Client: The target is a bacterial 8-oxo-dGTP diphosphatase, an enzyme that breaks down oxidized nucleotides.

Its sequence: MFLTTLCYIEKDDCYLMLHRVKKENDLNHDKWIGVGGKFEAEEMPEECMMREVKEETGLTLTSYRARGVITFISNEWGTEYMHLFTADQFTGEITDCDEGELVWVPKKEIKDLKLWEGDKIFLRLLDECEEYFSLKLVYEGDTLVDKKLIIAGKEQKAE

My starting nanobody: QVQLQESGGGLVQAGGSLRLSCAASGISIIDGVVAWYRQTPGKQRERIAIISVDRNIRYVDSVKGRFTISRDDAKNTMYLQMNSLIPEDTAVYYCNLETGVPTKRYEFWGRGTQVTVSS

Predicted structure:
């Protein structure tokens, strides 16, 4: 079982996206994702998120929102609980990231990026849903085979 | 530096056995997915055995009952015991390690070891 965070940092109607292009053995090669990573021992989700953002971008977050939890089910990796955040206030300057290239991408252009199919679902939710959501994504290998969405205690259609 | 090193390959008569080993250095295998692949000339590399993070073991049908994948986390080593070998098992065998988390994974390959099964 794995615990992780993912943060989409906002500025001027853009998200800060990480284009994963710097490591040869990265199985996310050429994908665009948010900034995040694995919990360290005894961390709250917010502590993990702020640490990973600082490490990967150089930014210090000063305002953020918990947006939901993504439950990833993998037949080979087991379960990952990903705490999803957005952040719209920060200090500092972007520094080099050894995982890839950091790019401010207009929110309207996000749909045109090379994304995981599951990420398309929750990126759409970030734009359309103000409430905290719970999204389960079930994978067999790299193929999304099932999904379930709950908002405010009610099952919704996950699109 | 991460390195995976296979050993134990070679020439064997049909019906015989071999044990392949793969030692990892520069990274721990304990939280990873470990697997063995094989490749014959002109074909794509095929995953034949896997141990999931939860330690569930799976095989392709062509080796099930004859091959056994295992791991020794204390020695940072994975193994493939190959019994009842047939000429169709002739291939280069590769160990593979995936590390990270389900949504952020990295893979490492060994250099491969030749297994040749003669009639």

What is the site like?

Consultant: It spans target strands carrying Phe2, Arg20, Phe72 and Glu80, loops carrying Leu27, Asn28, Glu76 and Trp77, and acidic residues on helices. Numbering is sequential along each chain, with no antibody scheme. All structures and effects on binding are computed predictions, not measurements.

Client: The first trial changes binder threonine 103 to isoleucine, in CDR3. The threonine touches target Phe72 and Met82 and hydrogen-bonds to Glu80. What happens?

Consultant: Predicted binding is about the same, so the starting design remains the incumbent, our best so far. Isoleucine lies against target Leu6, Ile33 and Gly36 instead, perhaps an even trade.

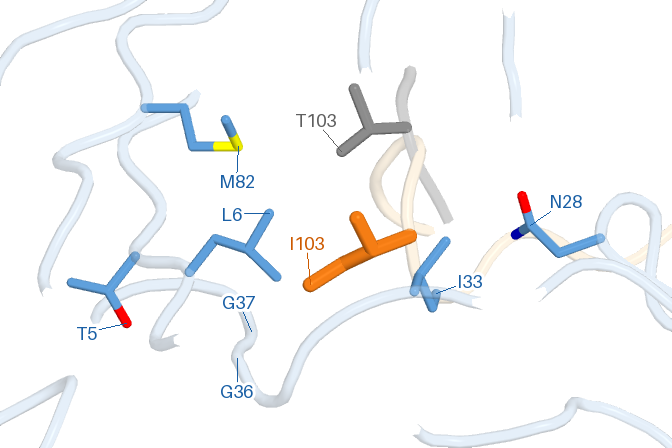
Threonine 103 to isoleucine near target Leu6, Ile33 and Met82, with the old side chain gray, the new one orange and target residues blue. Each close-up shows one of several predicted models, with close polar atoms joined by dashes; the description keeps to bonds found in a majority of the models.

Client: What about valine 53 to isoleucine, in CDR2? The valine rests on target Phe2 and Trp77, with a backbone hydrogen bond to Glu76.

Consultant: The modelled interaction holds level. Isoleucine makes the same contacts, so its extra carbon apparently adds little.

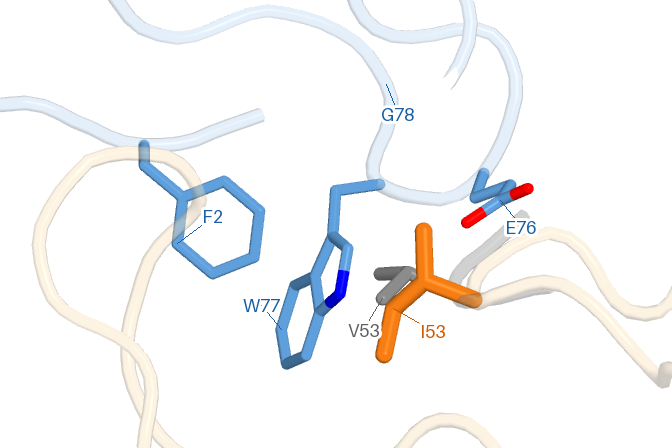
Valine 53 to isoleucine, with target Phe2, Glu76 and Trp77.

Client: And glycine 100 to serine, in CDR3? The glycine only grazes target Phe2 and Trp77.

Consultant: That is a far poorer predicted binder. It cannot be placed reliably on the target, so contacts offer no explanation. The loop may need glycine's small size or backbone freedom.

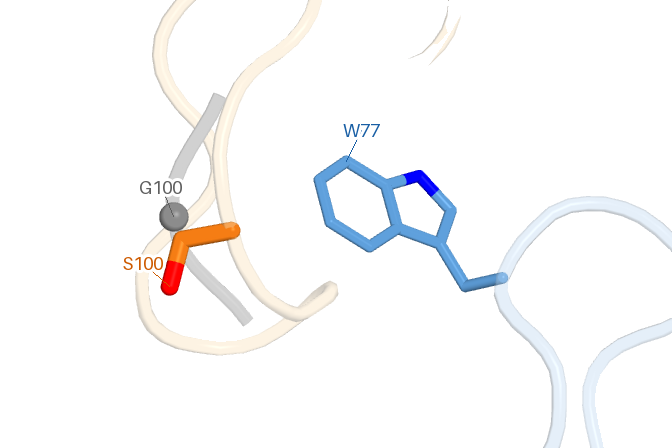
Glycine 100 to serine, overlaid on the earlier design's pose beside target Trp77.

Client: Binder Tyr106 hydrogen-bonds to target Arg20 and Glu99 and leans on Asn25 and Asp26. How does tyrosine 106 to phenylalanine fare?

Consultant: Expected affinity hardly moves, and tyrosine stays. The ring keeps its packing but loses the hydrogen bonds. A new salt bridge from binder Lys104 to target Glu99 may compensate.

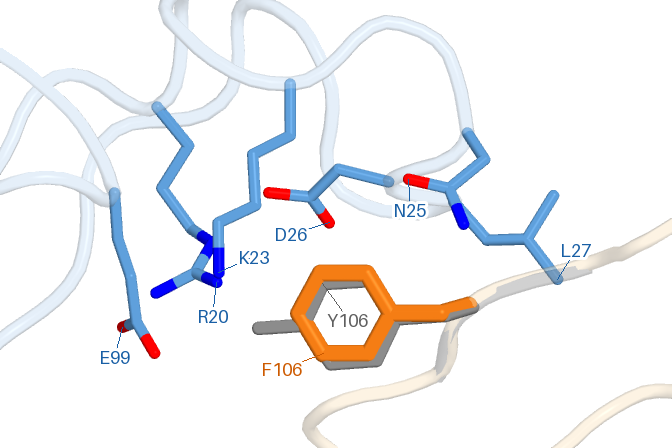
Tyrosine 106 to phenylalanine, with target Arg20, Asn25, Asp26 and Glu99.

Client: What of glutamate 98 to arginine, in CDR3? The glutamate touches target Leu27 and Trp77, hydrogen-bonding to the latter.

Consultant: The modelled interaction gets stronger, and this becomes the incumbent. Arginine keeps the packing without the hydrogen bond, while the backbone of binder Pro102 and Thr103 gains bonds to target Asn28 and Arg20. Removing a negative charge near target Glu76 plausibly helps.

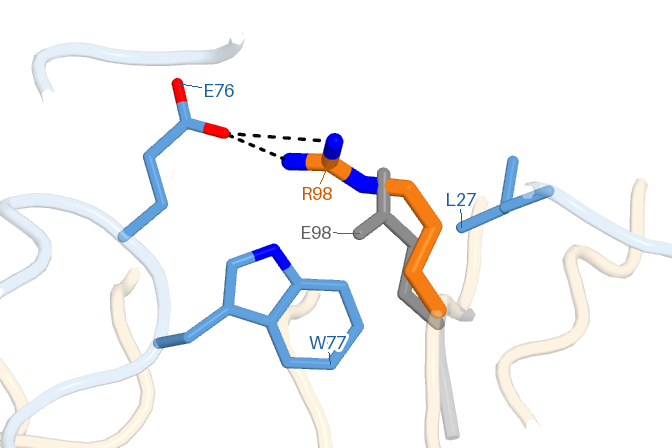
Glutamate 98 to arginine, with target Leu27, Glu76 and Trp77.

Client: Next door, binder Thr99 just brushes target Trp77. What does threonine 99 to leucine do?

Consultant: By the model, it is about as likely to bind, so threonine stays. Leucine also scarcely reaches Trp77, suggesting that this side chain contributes little.

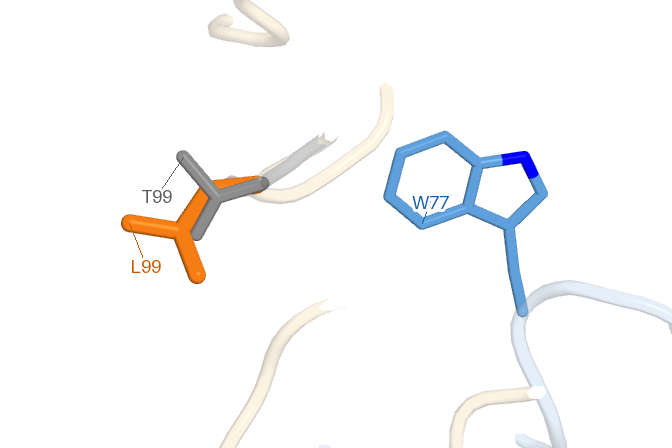
Threonine 99 to leucine, beside target Trp77.

Client: Binder Arg105, in CDR3, lies against target Leu27 and Trp77, bonding backbone to backbone with Leu27. What about arginine 105 to tryptophan?

Consultant: The modelled interaction gets much weaker. Tryptophan keeps those contacts and reaches target Phe2, but binder Ser52 and Val53 lose contacts with target Glu76. The bulky ring may push CDR2 out of place.

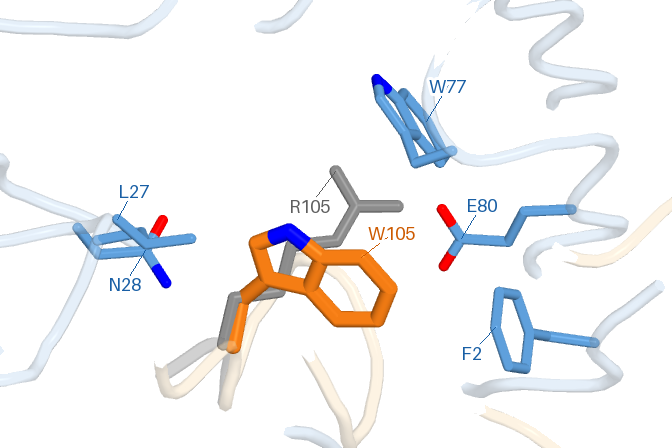
Arginine 105 to tryptophan, with target Phe2, Leu27 and Trp77.

Client: And arginine 105 to methionine, starting from those same contacts?

Consultant: That is expected to reduce affinity. Methionine preserves the local contacts, but binder Arg98 leaves target Trp77, and binder Val53 switches its backbone bond from target Glu76 to Trp77. A flexible hydrophobic chain seems insufficient, so the charge may matter.

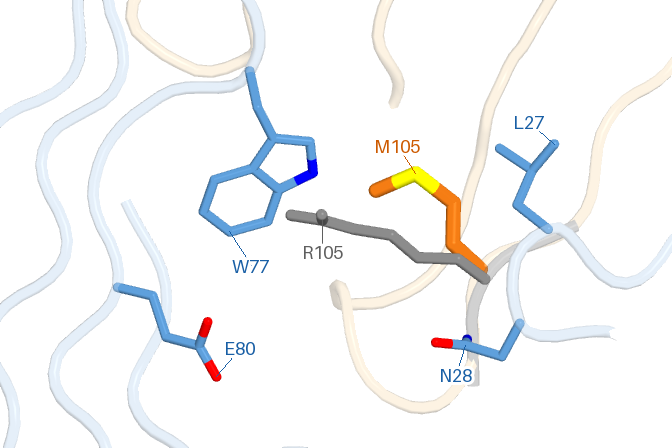
Arginine 105 to methionine, with target Leu27, Trp77 and Glu80.

Client: Binder Pro102, in CDR3, touches target Glu80, and its backbone bonds to Asn28. How does proline 102 to tyrosine do?

Consultant: It is a better predicted binder, and Tyr102 joins Arg98 in the incumbent. The ring meets target Phe72 and Asp119, with a hydrogen bond to Asp119, and the backbone adds a bond to Glu80. The gain could come from the longer reach or from the backbone NH that proline lacks.

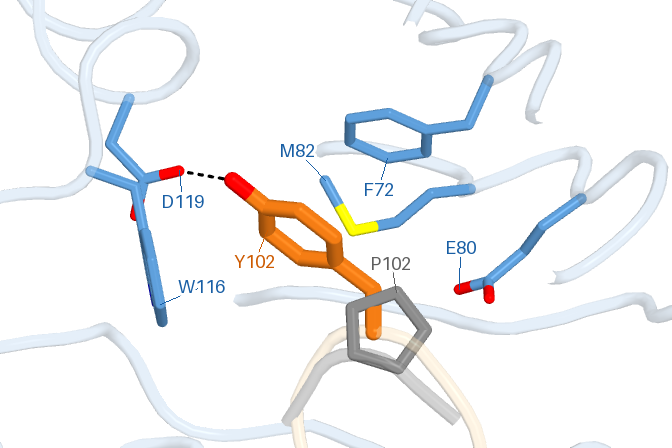
Proline 102 to tyrosine, with target Phe72, Glu80 and Asp119.

Client: Then what does tyrosine 102 to leucine do, given that ring's contacts with target Phe72 and Asp119?

Consultant: Predicted affinity is essentially unchanged, and tyrosine stays. Leucine loses Asp119 but keeps Phe72 and the backbone bonds to target Asn28 and Glu80. Those shared features probably matter more than the hydroxyl.

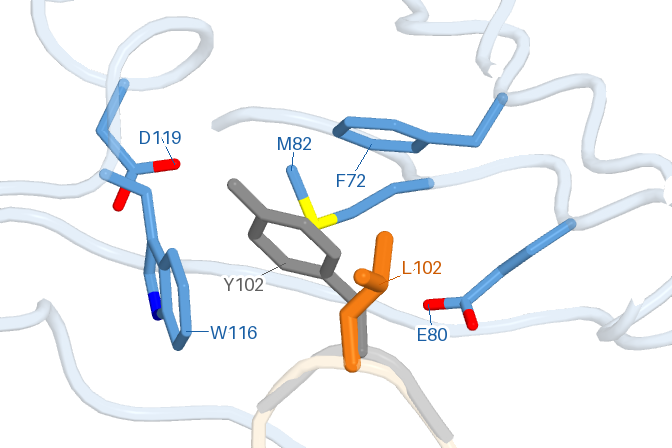
Tyrosine 102 to leucine, with target Phe72, Glu80 and Asp119.

Client: Binder Glu107, in CDR3, holds target Asn25 through its backbone and touches Leu27. What about glutamate 107 to tyrosine?

Consultant: By the model, it is less likely to bind. Tyrosine keeps those contacts, adding packing on target Asn25 and a bond to Glu24's backbone. However, binder Arg58 and Val53 lose their bonds to target Glu76, which may outweigh the local gains.

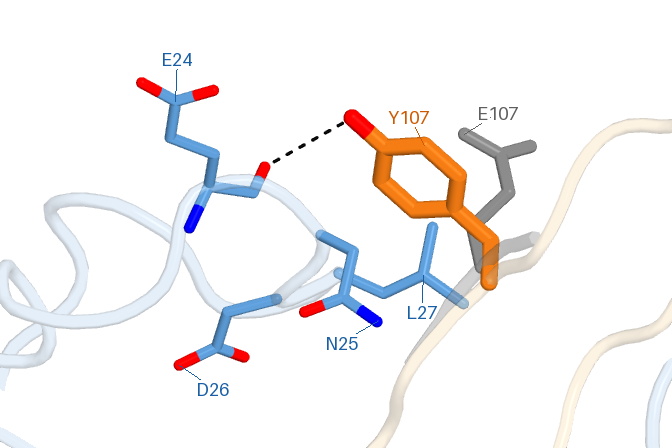
Glutamate 107 to tyrosine, with target Glu24, Asn25 and Leu27.

Client: In the incumbent, Thr103 makes only backbone bonds, to target Arg20 and Asn28. What does threonine 103 to isoleucine do here?

Consultant: It is expected to enhance affinity, and is carried forward. Isoleucine keeps those bonds and nestles against target Leu6, Ile33 and Gly36, while binder Tyr102 gains contact with target Trp116. Earlier, this change sacrificed threonine's contacts with target Phe72, Glu80 and Met82. Those are already gone here, so the hydrophobic packing is probably a net gain.

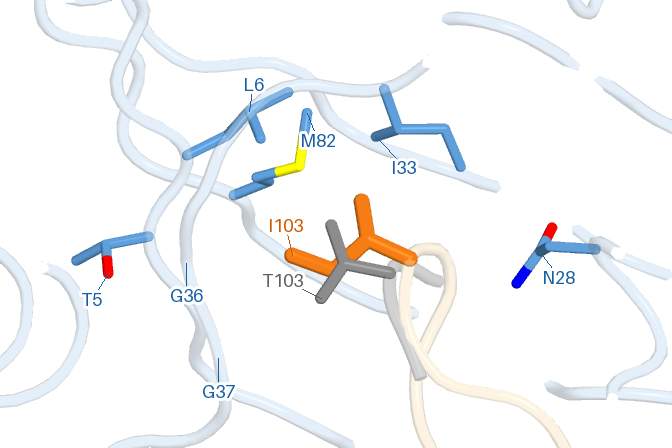
Threonine 103 to isoleucine, with target Leu6, Ile33 and Gly36.

Client: And glutamate 107 to tyrosine on this incumbent, where the glutamate still contacts target Asn25 and Leu27?

Consultant: The modelled interaction is about as strong, so glutamate stays. Tyrosine makes the same local additions as before, now without losses elsewhere. They seem to be worth little in either setting.

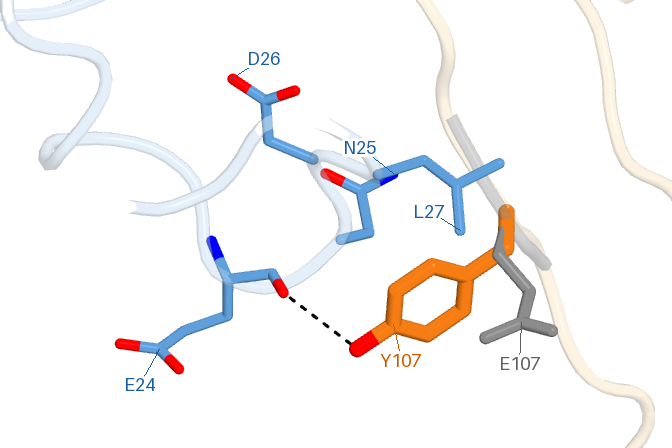
Glutamate 107 to tyrosine, beside target Glu24, Asn25, Asp26 and Leu27.

Client: What about arginine 105 to tyrosine? The arginine still rests on target Leu27 and Trp77.

Consultant: The result is a poorer predicted binder. Tyrosine makes the same contacts, so they don't explain it. Every replacement tried here removes the positive charge, which may suit this largely acidic site.

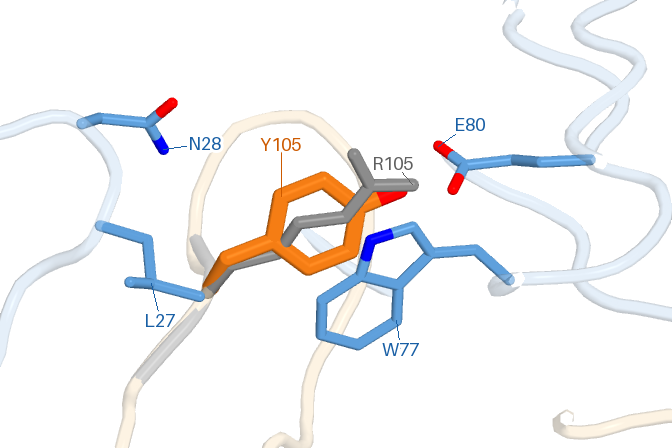
Arginine 105 to tyrosine, with target Leu27, Trp77 and Glu80.

Client: In CDR2, Arg58 forms a salt bridge with target Glu76. What follows from arginine 58 to serine?

Consultant: Predicted binding stays about level, and the incumbent stands. Serine makes no lasting contact with the target. The bridge may be dispensable because binder Arg47 and Arg98 also pair with that glutamate.

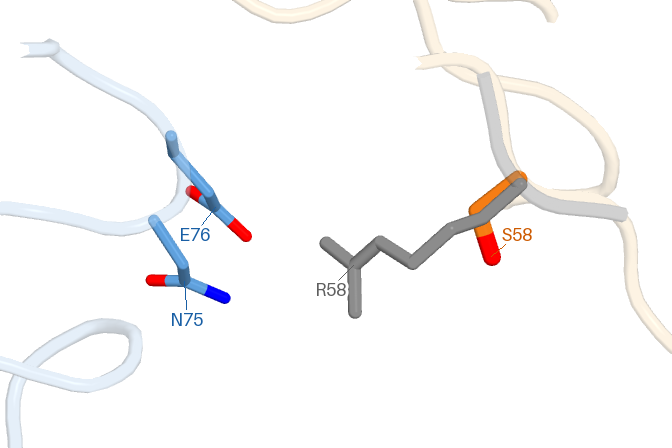
Arginine 58 to serine, with target Asn75 and Glu76.

Client: And arginine 98 to lysine? The arginine now touches target Leu27 and Trp77 and pairs with Glu76.

Consultant: Expected affinity is much the same, so arginine stays. Lysine keeps the packing without the salt bridge, suggesting that a long, positive side chain is enough.

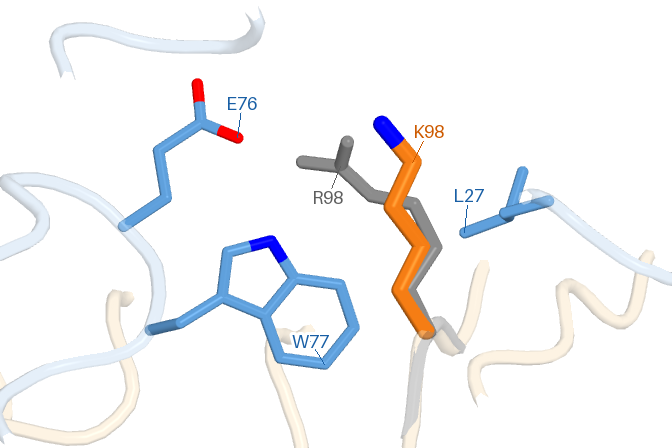
Arginine 98 to lysine, with target Leu27, Glu76 and Trp77.

Client: Which design comes out best overall?

Consultant: The one combining glutamate 98 to arginine, proline 102 to tyrosine and threonine 103 to isoleucine. It is a far better predicted binder than the start, with a confidently modelled interface.

Its sequence: QVQLQESGGGLVQAGGSLRLSCAASGISIIDGVVAWYRQTPGKQRERIAIISVDRNIRYVDSVKGRFTISRDDAKNTMYLQMNSLIPEDTAVYYCNLRTGVYIKRYEFWGRGTQVTVSS

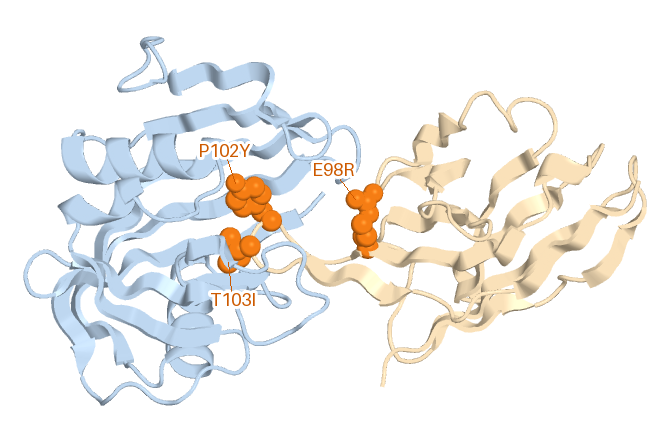
The whole final complex, with the target pale blue, the binder pale orange and side chains that differ from the start as orange spheres.

Client: So what does this target want from a binder?

Consultant: The predictions favor an interface carried mainly by CDR3. At binder position 98, they favor a long, positive side chain near target Glu76 and Trp77. At 102, tyrosine or leucine can cover target Phe72 while the backbone bonds to Glu80. At 103, isoleucine suits the hydrophobic patch of target Leu6 and Ile33, though its benefit appears only with the changes at 98 and 102 in place.

Around these, binder Lys104 pairs with target Glu52 and Glu56, the backbone at binder positions 105 and 107 holds target Leu27 and Asn25, and binder Val53 covers target Phe2 and Trp77. The changes tried at binder positions 53, 58, 99 and 106 make little predicted difference.

The predictions favor keeping binder Gly100 and Arg105, avoiding serine at the former and aromatic or neutral hydrophobic side chains at the latter. They give no reason to put tyrosine at 107, and they disfavor changes that add local contacts while shifting the CDR2 backbone off target Glu76.